# Reading an antibody interface with an ArsR-type helix-turn-helix protein

The starting design is an antibody Fv that sits with both variable domains against its target, an HTH arsR-type domain-containing protein from unclassified Chloroflexota.

Target sequence: MNGYRWLAKRMKALGHPVRLEIVEVLATEGESCVCHLEARLGLRQANISQHLSRLREAGLVTDRREGLNVYYSLADEHVPSLLAEGRRGMPRGMAPARRRTKGACPCPRCAHEARKARVTPLRIASQDGMH

Starting Fv: VH: QVQLQQSGTELVMPGASVKMSCKASGYTFTFYIMHWVKQRPGQGLEWIGSIYALLDVTSHNEKFKGKATLTVDESSSTAYMQLSSLTSEDSAVYFCSRSTVRDFVLDYWGQGTSVTVSS VL: DIVLTQSPAILSVSPGERVSFSCRASQNVGSVLHWYQQRTNESPRLIIKYASTLLSGIPSRFSGSGSGTDFTLSINSVESEDIADYYCQQNVSLSWTFGGGTKLELK

Backbone model:
């Protein structure tokens, strides 16, 4: 695979709002199962799984298996840089819409968060951190 | 060579504030998350919070919200933590440590900053 | 918060002996548990990540095992340089916690 074919594959995979949000969650919250991403993004698991497959095929995320659970993480430190540079042009105050799921997932992260969590708008963490 | 160089020992009065620094070198500062960890004498480790300069994200242990304020200066590759309204419970060694965005483990640590709040 | 309970508080062993450190989590953390070594007057040092993955540069006499709630760090032949405090840490939750530590002493 030549260098521009490799790069184009990665850039195409990032060219979707859901996949950009997945990258942001992985970069700020760490490895995540599909259920965790569903809770953060408010999308069905099948939709999240399809987007993760596209990200993995492009080499932007990797996975590990632990029992019946699959956890996704970023492939390297350069992946969030693509998101950050693209965000530099965003109008001040613009943020992705927050969503939540009503489902539950037995993984440790989702079970722990379900006990603590109530309805909370999903925020770009930079706005929360700046205040 | 990854290095995290922390500012020196602080002796402070109760009710005051202190701001300590953690200067990073040997890596691209914005690609990693900076964490702060408290260790009181003879006691274990306690996570305070983190700051990810690249995405401008700050997170806190709920116990330290209002106590610790985390900032960065990207141009100098330096992270800062300010502790406010100091009490004797804040007397401790404070470490900075970085994590990767892949696995979020604390792979390199500063030497620690000792803070003593006089009684 | 997820509480990590380390036992015992102090381990006293002779050089060359095998030693095991216990860490018990109050909730299932999967394999998201890490081990740190801290020698006297030094910073903590990451030695094992994800329960069992040994970091580069850490002697092979160190190993880790476990998943869920029960975790073990082992040294199969203790050397004098291993005298330190050992901490487990989880980051399954967004509010990270450490165990209380186990002090390793030589007799």
């Amino acid at each position: 695979m030549n260098g521009y074919r490799w790069l184009a594959k990665r850039m195409k995979a990032l060219g979707h709002p859901v996949r950009l949000e997945i990258v942001e969650v992985l970069a700020t919250e760490g490895e995540s199962c599909v259920c965790h991403l569903e809770a953060r993004l408010g999308l069905r698991q099948a939709n999240i799984s399809q987007h993760l497959s596209r990200l993995r095929e492009a080499g932007l995320v990797t996975d590990r298996r632990e029992g019946l659970n699959v956890y996704y993480s970023l492939a390297d430190e350069h992946v969030p840089s693509l998101l950050a540079e693209g965000r530099r042009g965003m109008p001040r105050g613009m943020a992705p819409a927050r969503r939540r799921t009503k489902g539950a997932c037995p993984c440790p992260r989702c079970a722990h968060e379900a006990r603590k969590a109530r309805v909370t708008p999903l925020r770009i963490a930079s706005q929360d951190g700046m205040h | 060579q990854v290095q995290l160089q922390q500012s020196g020992t602080e002796l402070v009065m109760p009710g005051a504030s202190v701001k300590m620094s953690c200067k990073a070198s040997g890596y691209t500062f914005t690609f990693y998350i900076m964490h702060w960890v408290k260790q009181r004498p003879g006691q274990g480790l306690e996570w305070i919070g983190s700051i990810y300069a690249l995405l401008d994200v700050t997170s806190h242990n709920e116990k330290f919200k209002g106590k610790a304020t985390l900032t960065v200066d990207e141009s100098s590759s330096t992270a800062y933590m300010q502790l406010s309204s100091l009490t004797s419970e804040d007397s401790a060694v404070y470490f900075c440590s970085r994590s990767t965005v892949r696995d979020f483990v604390l792979d390199y640590w500063g030497q620690g900053t000792s803070v003593t709040v006089s009684s | 918060d997820i509480v990590l309970t380390q036992s015992p508080a102090i381990l006293s062993v002779s050089p060359g002996e095998r030693v095991s450190f216990s860490c018990r989590a109050s909730q299932n953390v999967g394999s998201v548990l890490h081990w740190y070594q801290q020698r006297t007057n030094e910073s903590p040092r990451l030695i094992i990540k994800y329960a069992s993955t040994l970091l580069s540069g850490i002697p092979s006499r160190f190993s880790g095992s476990g998943s869920g709630t029960d975790f073990t760090l082992s040294i199969n032949s203790v050397e004098s340089e291993d005298i330190a405090d050992y901490y487990c840490q989880q980051n399954v939750s967004l509010s990270w916690t450490f165990g209380g530590g186990t002090k390793l002493e030589l007799k």

Numbering runs sequentially along each chain and follows no antibody scheme. The heavy loops cover target A27 to G30, where a helix ends, and the stretch from target L74 to A84. The light chain meets target R64 and E66 on a strand, reaches E29, and lies along the helix running from P108 to R115.

All structures and outcomes here are computed predictions, and none has been tested at the bench. Each mutant is made from the incumbent, meaning the best design so far, and compared with it.

## The heavy loops around target A27 to G30

The predicted affinity class for heavy Y52L+F104N is severely compromised. In the incumbent, heavy Y52 rests against target A27, while heavy F104 spreads over target A27, T28, E29 and G30. With both rings gone, the Fv can no longer be placed reliably, so there are no new contacts to inspect. A broad ring plausibly suits this stretch of mostly small residues, but the pair cannot tell us which loss matters more. The starting design stays.

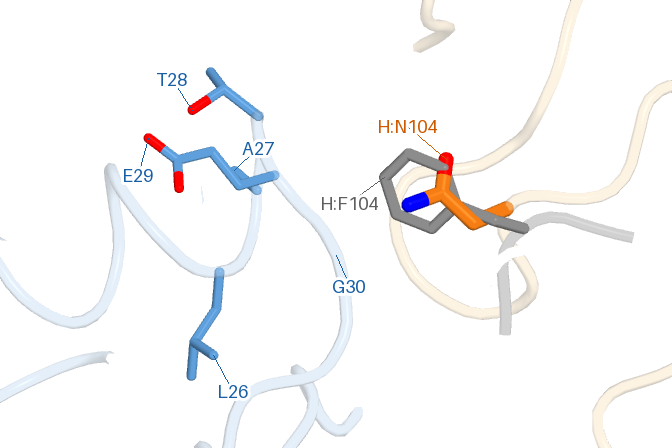
Heavy F104N beside target L26 to G30, with the old side chain in gray, the new one in orange and target residues in blue. Dashes in these pictures mark polar contacts in a single prediction; the text goes by what most predictions agree on, which may be fewer bonds.

Heavy T58K+F104N leaves the Fv a far weaker predicted binder. Heavy T58 has no stable contact to lose, whereas heavy F104 again gives up its cover of the helix end, and again no dependable pose emerges. The shared replacement makes the small, polar asparagine the natural suspect, although it is not tested alone and the lysine could do harm of its own. Neither replacement is kept.

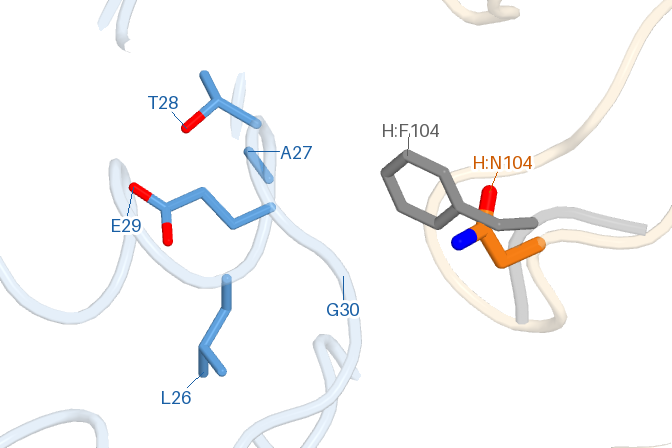
Heavy F104N shown with target L26, A27, T28, E29 and G30.

## CDR-H1 against target E77 and H78

According to the structural model, heavy F31Y leaves binding essentially unaffected. Tyrosine lies against target E77 and H78 just as phenylalanine does. Its hydroxyl finds no hydrogen bond to the target, which may be why the added polarity buys nothing, and the incumbent is unchanged.

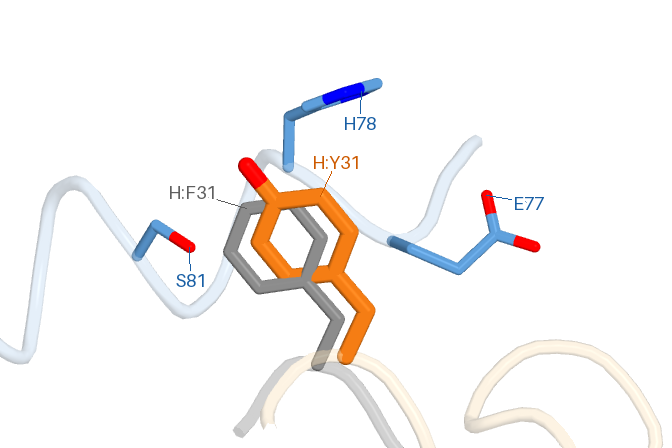
Heavy F31Y next to target E77, H78 and S81.

Introduced into the binder, heavy F31L+T58I gives a predicted affinity that is improved. Leucine retains the contacts with target E77 and H78, so this spot does not appear to need a ring. Heavy I58, like the threonine before it, has no lasting contact with the target. The contacts do not explain the gain, and neither replacement can claim it alone. Both go into the new incumbent.

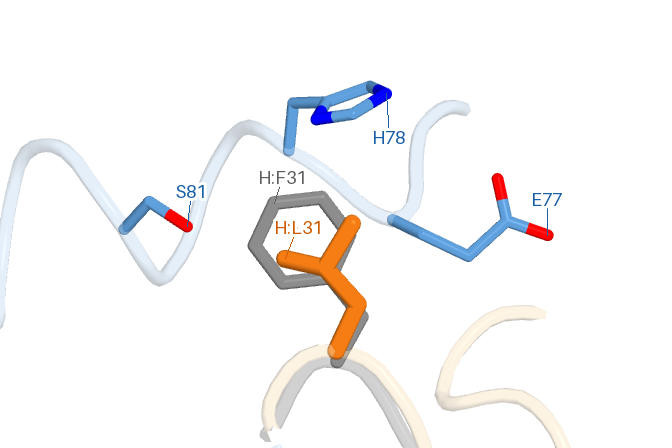
Heavy F31L next to target E77, H78 and S81.

## CDR-L3 and CDR-L2

For light W96P, the computed affinity class is improved. Neither tryptophan nor proline steadily touches the target from this CDR-L3 position, but the Fv shifts its pose and heavy F104 regains a contact with target E29. Trading a bulky ring for a residue that restricts the backbone could reshape the loop or alter how the two domains meet, so the benefit is probably indirect. The proline is carried forward.

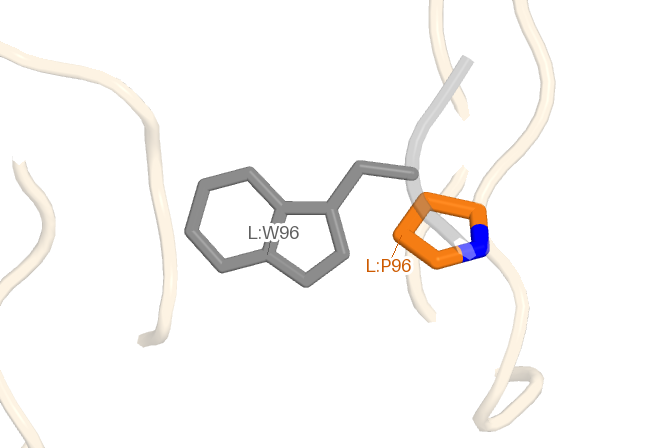
Light W96P, with no target residue near enough to be drawn.

Light Y50D is expected to leave the Fv a much weaker binder. In the incumbent, the tyrosine leans on target E31 and R64. Aspartate holds on to neither, and a new contact between light L94 and target E113 does not compensate. You might hope for a salt bridge to the arginine, but aspartate is short and may also be repelled by the nearby glutamate. The tyrosine stays.

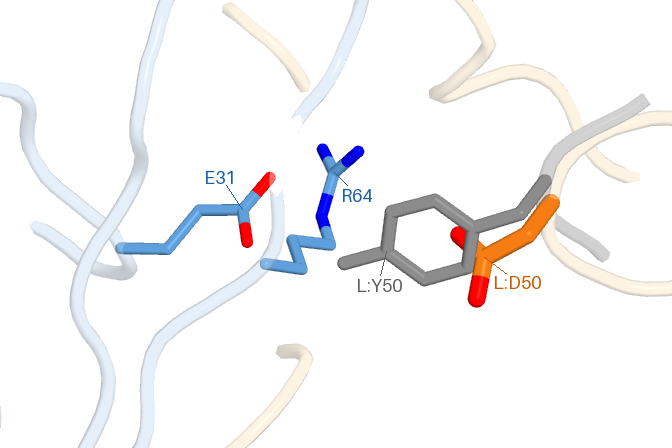
Light Y50D with target E31 and R64.

## The heavy chain between target A27 and E77

In the structural model, heavy I33W+T100S increases binding to the target. Heavy I33 only grazes target A27, whereas tryptophan hydrogen-bonds to that residue's backbone and settles against target T28. The indole offers both reach and an NH donor, a useful combination at a helix end where carbonyls are often exposed. Meanwhile, heavy S100 keeps the threonine's contact with target E77 and adds a hydrogen bond to it.

Nearby, heavy V101 picks up target A27 and heavy F104 lets go of target E29. Either new hydrogen bond could contribute, so the credit belongs to the pair, and both replacements join the incumbent.

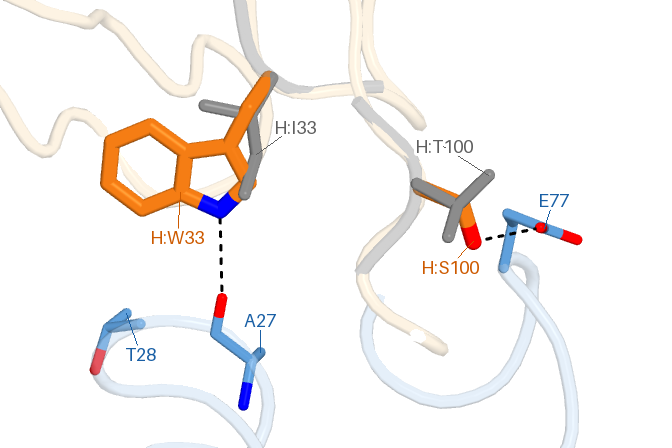
Heavy I33W+T100S with target A27, T28 and E77.

Once introduced, heavy Y52F+S100Y gives a modelled affinity that is badly compromised. The incumbent has heavy Y52 against target A27 and heavy S100 bonded to target E77, but the mutant has no trustworthy placement to compare with that. My guess is that tyrosine is too large for a site that accepts serine or threonine, though losing the hydroxyl at heavy 52 may also count. The pair is dropped.

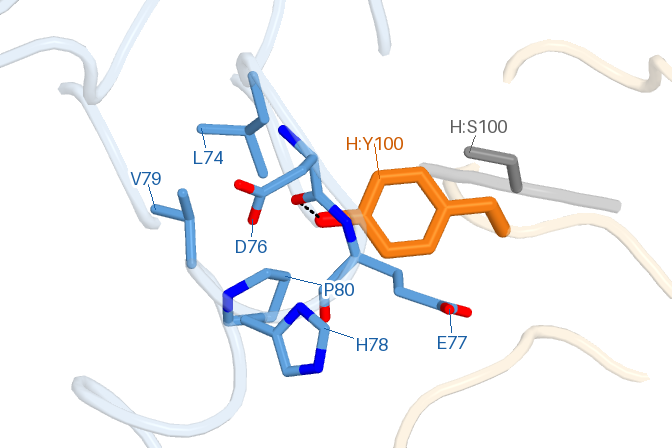
Heavy S100Y among target L74 and D76 to P80.

## CDR-L1 near target E66

The predicted affinity class for light G30A is about unaltered. Glycine brushes target E66 and P108, and alanine adds only an equally faint touch on target Y71. There seems to be room for a methyl group here without much for it to grip. The incumbent keeps its glycine.

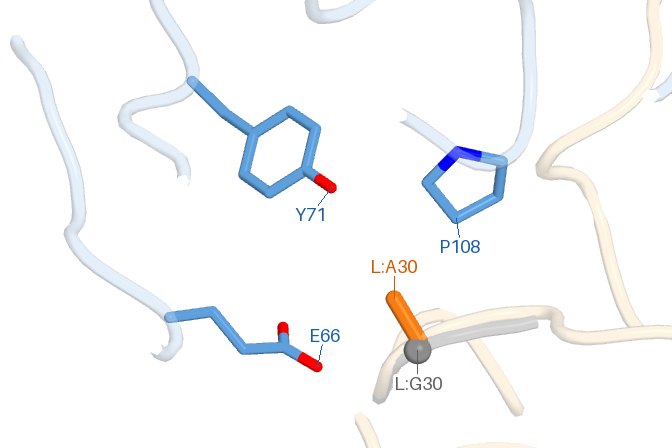
Light G30A near target E66, Y71 and P108.

## CDR-H2 and CDR-H3

Heavy L55I leaves the design a weaker binder by prediction. Leucine reaches both L83 and A84 on the target helix, while isoleucine touches only A84. The two side chains have the same size and similar hydrophobicity, so this looks like a matter of shape: moving the branch toward the backbone apparently costs the reach to target L83. Leucine is retained.

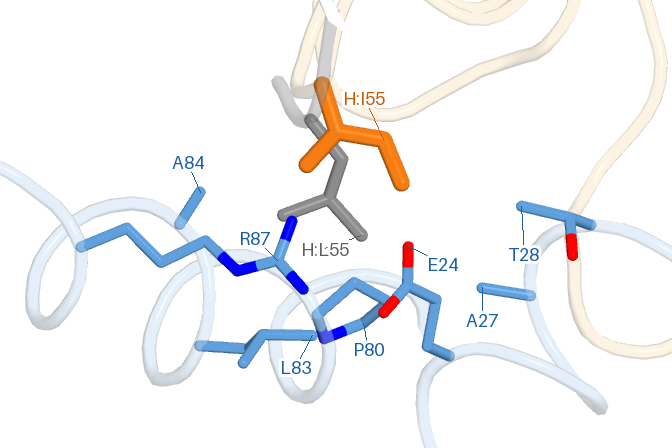
Heavy L55I with surrounding target residues, including P80, L83, A84 and R87.

According to the model, heavy S100T+F104R decreases binding. Threonine, back at its starting position, still touches target E77 but lacks the serine's hydrogen bond. At heavy 104, the ring's contact with target G30 gives way to an arginine hydrogen bond to the backbone of target T28.

The intervening residues suffer too, as heavy V101 loses target A27 and heavy R102 loses its packing against target A75 and D76. One new bond seems a poor trade for loosening CDR-H3, whichever replacement is responsible, and the incumbent stands.

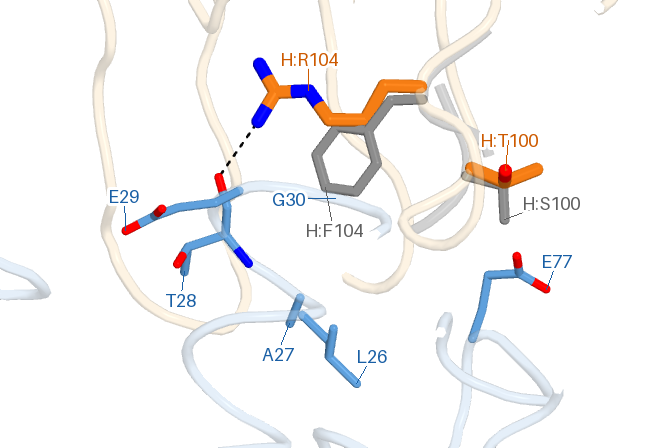
Heavy S100T+F104R with target L26 to G30 and E77.

## CDR-L3 along the target helix from P108

Built into the binder, light V92F+S95T gives a predicted affinity that is roughly conserved. Phenylalanine keeps the valine's contacts with target P108 and R109, but the backbone hydrogen bond to R109 disappears. Light T95 hydrogen-bonds to target K116, where serine had no regular partner.

In addition, light D1 forms a salt bridge with target K116, and light L94 gains packing and a backbone hydrogen bond with target E113. The busier interface brings no clear advantage, perhaps because exposed polar contacts compete with water. Neither replacement is adopted.

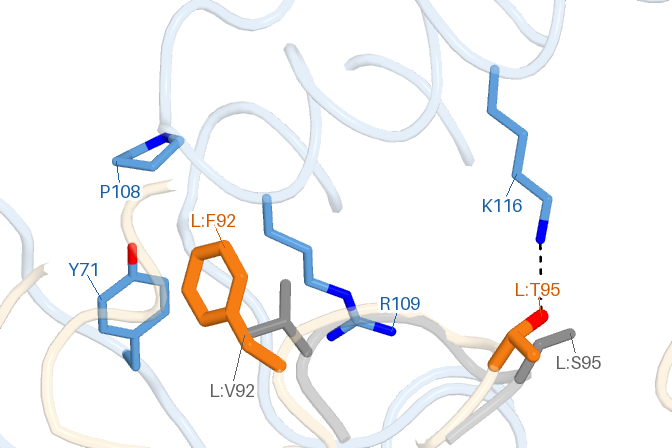
Light V92F+S95T with target Y71, P108, R109 and K116.

## The heavy loops along target L74 to A84

For heavy L31I+Y52W, the modelled affinity class is compromised. Isoleucine keeps the leucine's contacts with target E77 and H78. Tryptophan extends the tyrosine's footprint from target A27 to T28 and P80, but heavy L55 loses target L83. That same contact disappears with heavy L55I, which suggests that the larger ring may displace a useful neighbour. An effect from heavy 31 cannot be excluded, and both replacements are set aside.

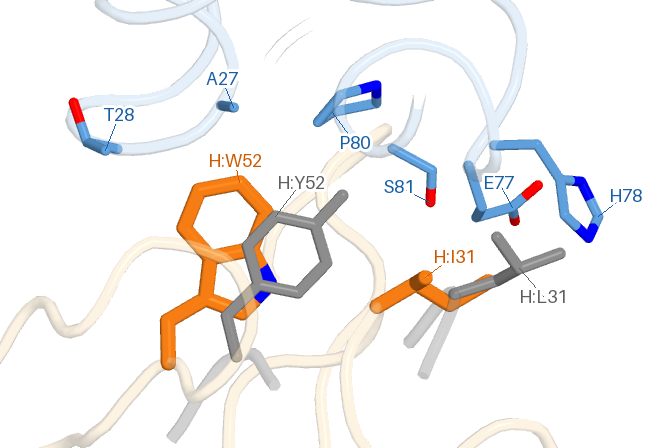
Heavy L31I+Y52W with target A27, T28, E77, H78, P80 and S81.

Heavy R102L is predicted to leave the Fv a far weaker binder. Arginine lies along target A75, D76 and E77 and hydrogen-bonds to the A75 backbone. Leucine still finds target L74, A75 and D76, but that bond is gone, and heavy S100 loses both its bond and its packing with target E77.

Because this is a single replacement, the cost can be assigned to it. A long, positive hydrogen-bond donor suits this acidic loop and probably helps hold the neighbouring serine in place. The incumbent keeps arginine.

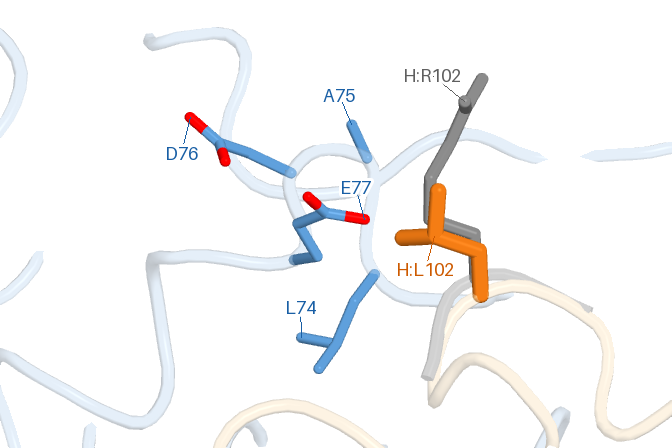
Heavy R102L against target L74, A75, D76 and E77.

The structural model has heavy L54I+F104L sharply decreasing binding. Heavy I54 touches target P80, S81 and A84 as leucine does, and heavy L104 touches target G30 as phenylalanine does. Heavy Y52 and L55 even gain contact with target P80, so the contacts do not account for the drop. It fits the poor showing of the other mutants lacking heavy F104, but each of those also carries a second replacement. This pair is not kept.

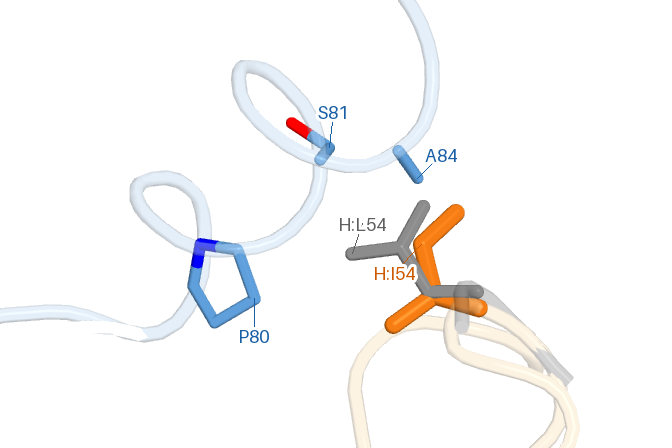
Heavy L54I against target P80, S81 and A84.

## Both chains around target A27 to E29

Introduced together, heavy W33S + light L94Y give an expected affinity that is compromised. Serine no longer engages the target, giving up the tryptophan's bond to the target A27 backbone and its contact with T28. Heavy L55 also slips off target L83.

Light Y94 keeps the leucine's contact with target E29, adds a hydrogen bond to it, and reaches target R109 and E113. The heavy-chain losses seem to outweigh those additions, although the tyrosine's effect alone is unknown. The incumbent is unchanged.

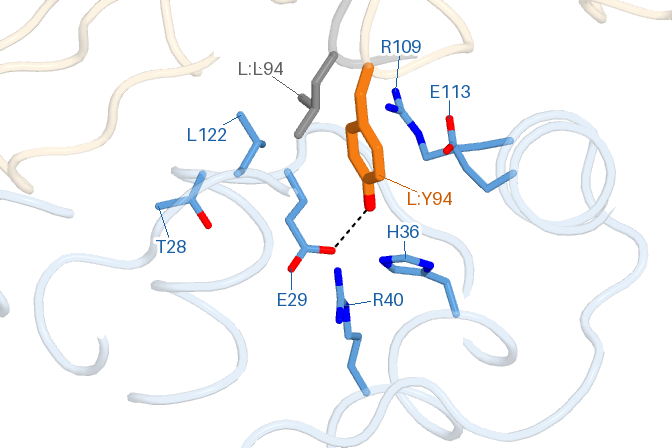
Light L94Y with nearby target residues, including E29, R109 and E113.

## What this target wants from a binder

The best design overall carries heavy F31L+I33W+T58I+T100S and light W96P, and it is predicted to bind far better than the starting Fv.

Final Fv: VH: QVQLQQSGTELVMPGASVKMSCKASGYTFTLYWMHWVKQRPGQGLEWIGSIYALLDVISHNEKFKGKATLTVDESSSTAYMQLSSLTSEDSAVYFCSRSSVRDFVLDYWGQGTSVTVSS VL: DIVLTQSPAILSVSPGERVSFSCRASQNVGSVLHWYQQRTNESPRLIIKYASTLLSGIPSRFSGSGSGTDFTLSINSVESEDIADYYCQQNVSLSPTFGGGTKLELK

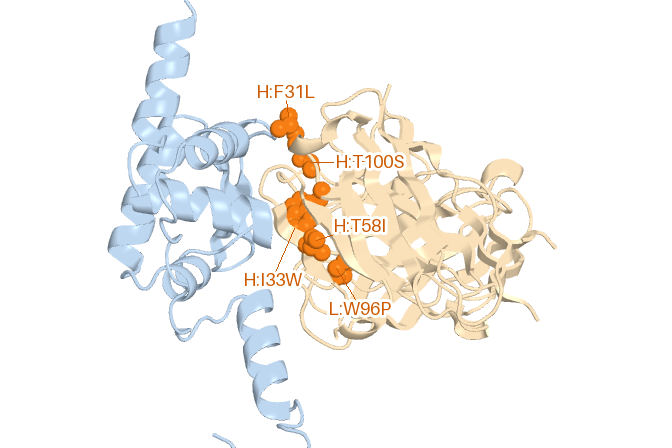
The whole final complex, with the target in pale blue, the binder in pale orange and side chains that differ from the start as orange spheres.

The predictions favor hydrogen-bond donors facing the target's acidic A75 to E77 loop: arginine at heavy 102, supported by a single replacement, and a small serine at heavy 100. Around target A27 to G30, they favor aromatic cover from heavy W33, Y52 and F104, with the tryptophan also bonding to the backbone. The evidence for the serine and these rings comes from paired replacements, so hold it more loosely.

On the target's P80 to A84 helix, the preference is for leucine at heavy 55 and, less certainly, at heavy 54. Leucine suffices at heavy 31, and the role of its companion, heavy I58, remains unresolved. On the light chain, the predictions favor Y50 against target R64 and proline at 96, which appears to help without a steady contact of its own.

They argue against aspartate at light 50, leucine at heavy 102 and isoleucine at heavy 55, and probably against bulk at heavy 100 or removing the ring at heavy 104. Extra contacts from light 30, 92 and 95 bring no clear predicted gain, so judge a new contact by what happens to the established ones around it.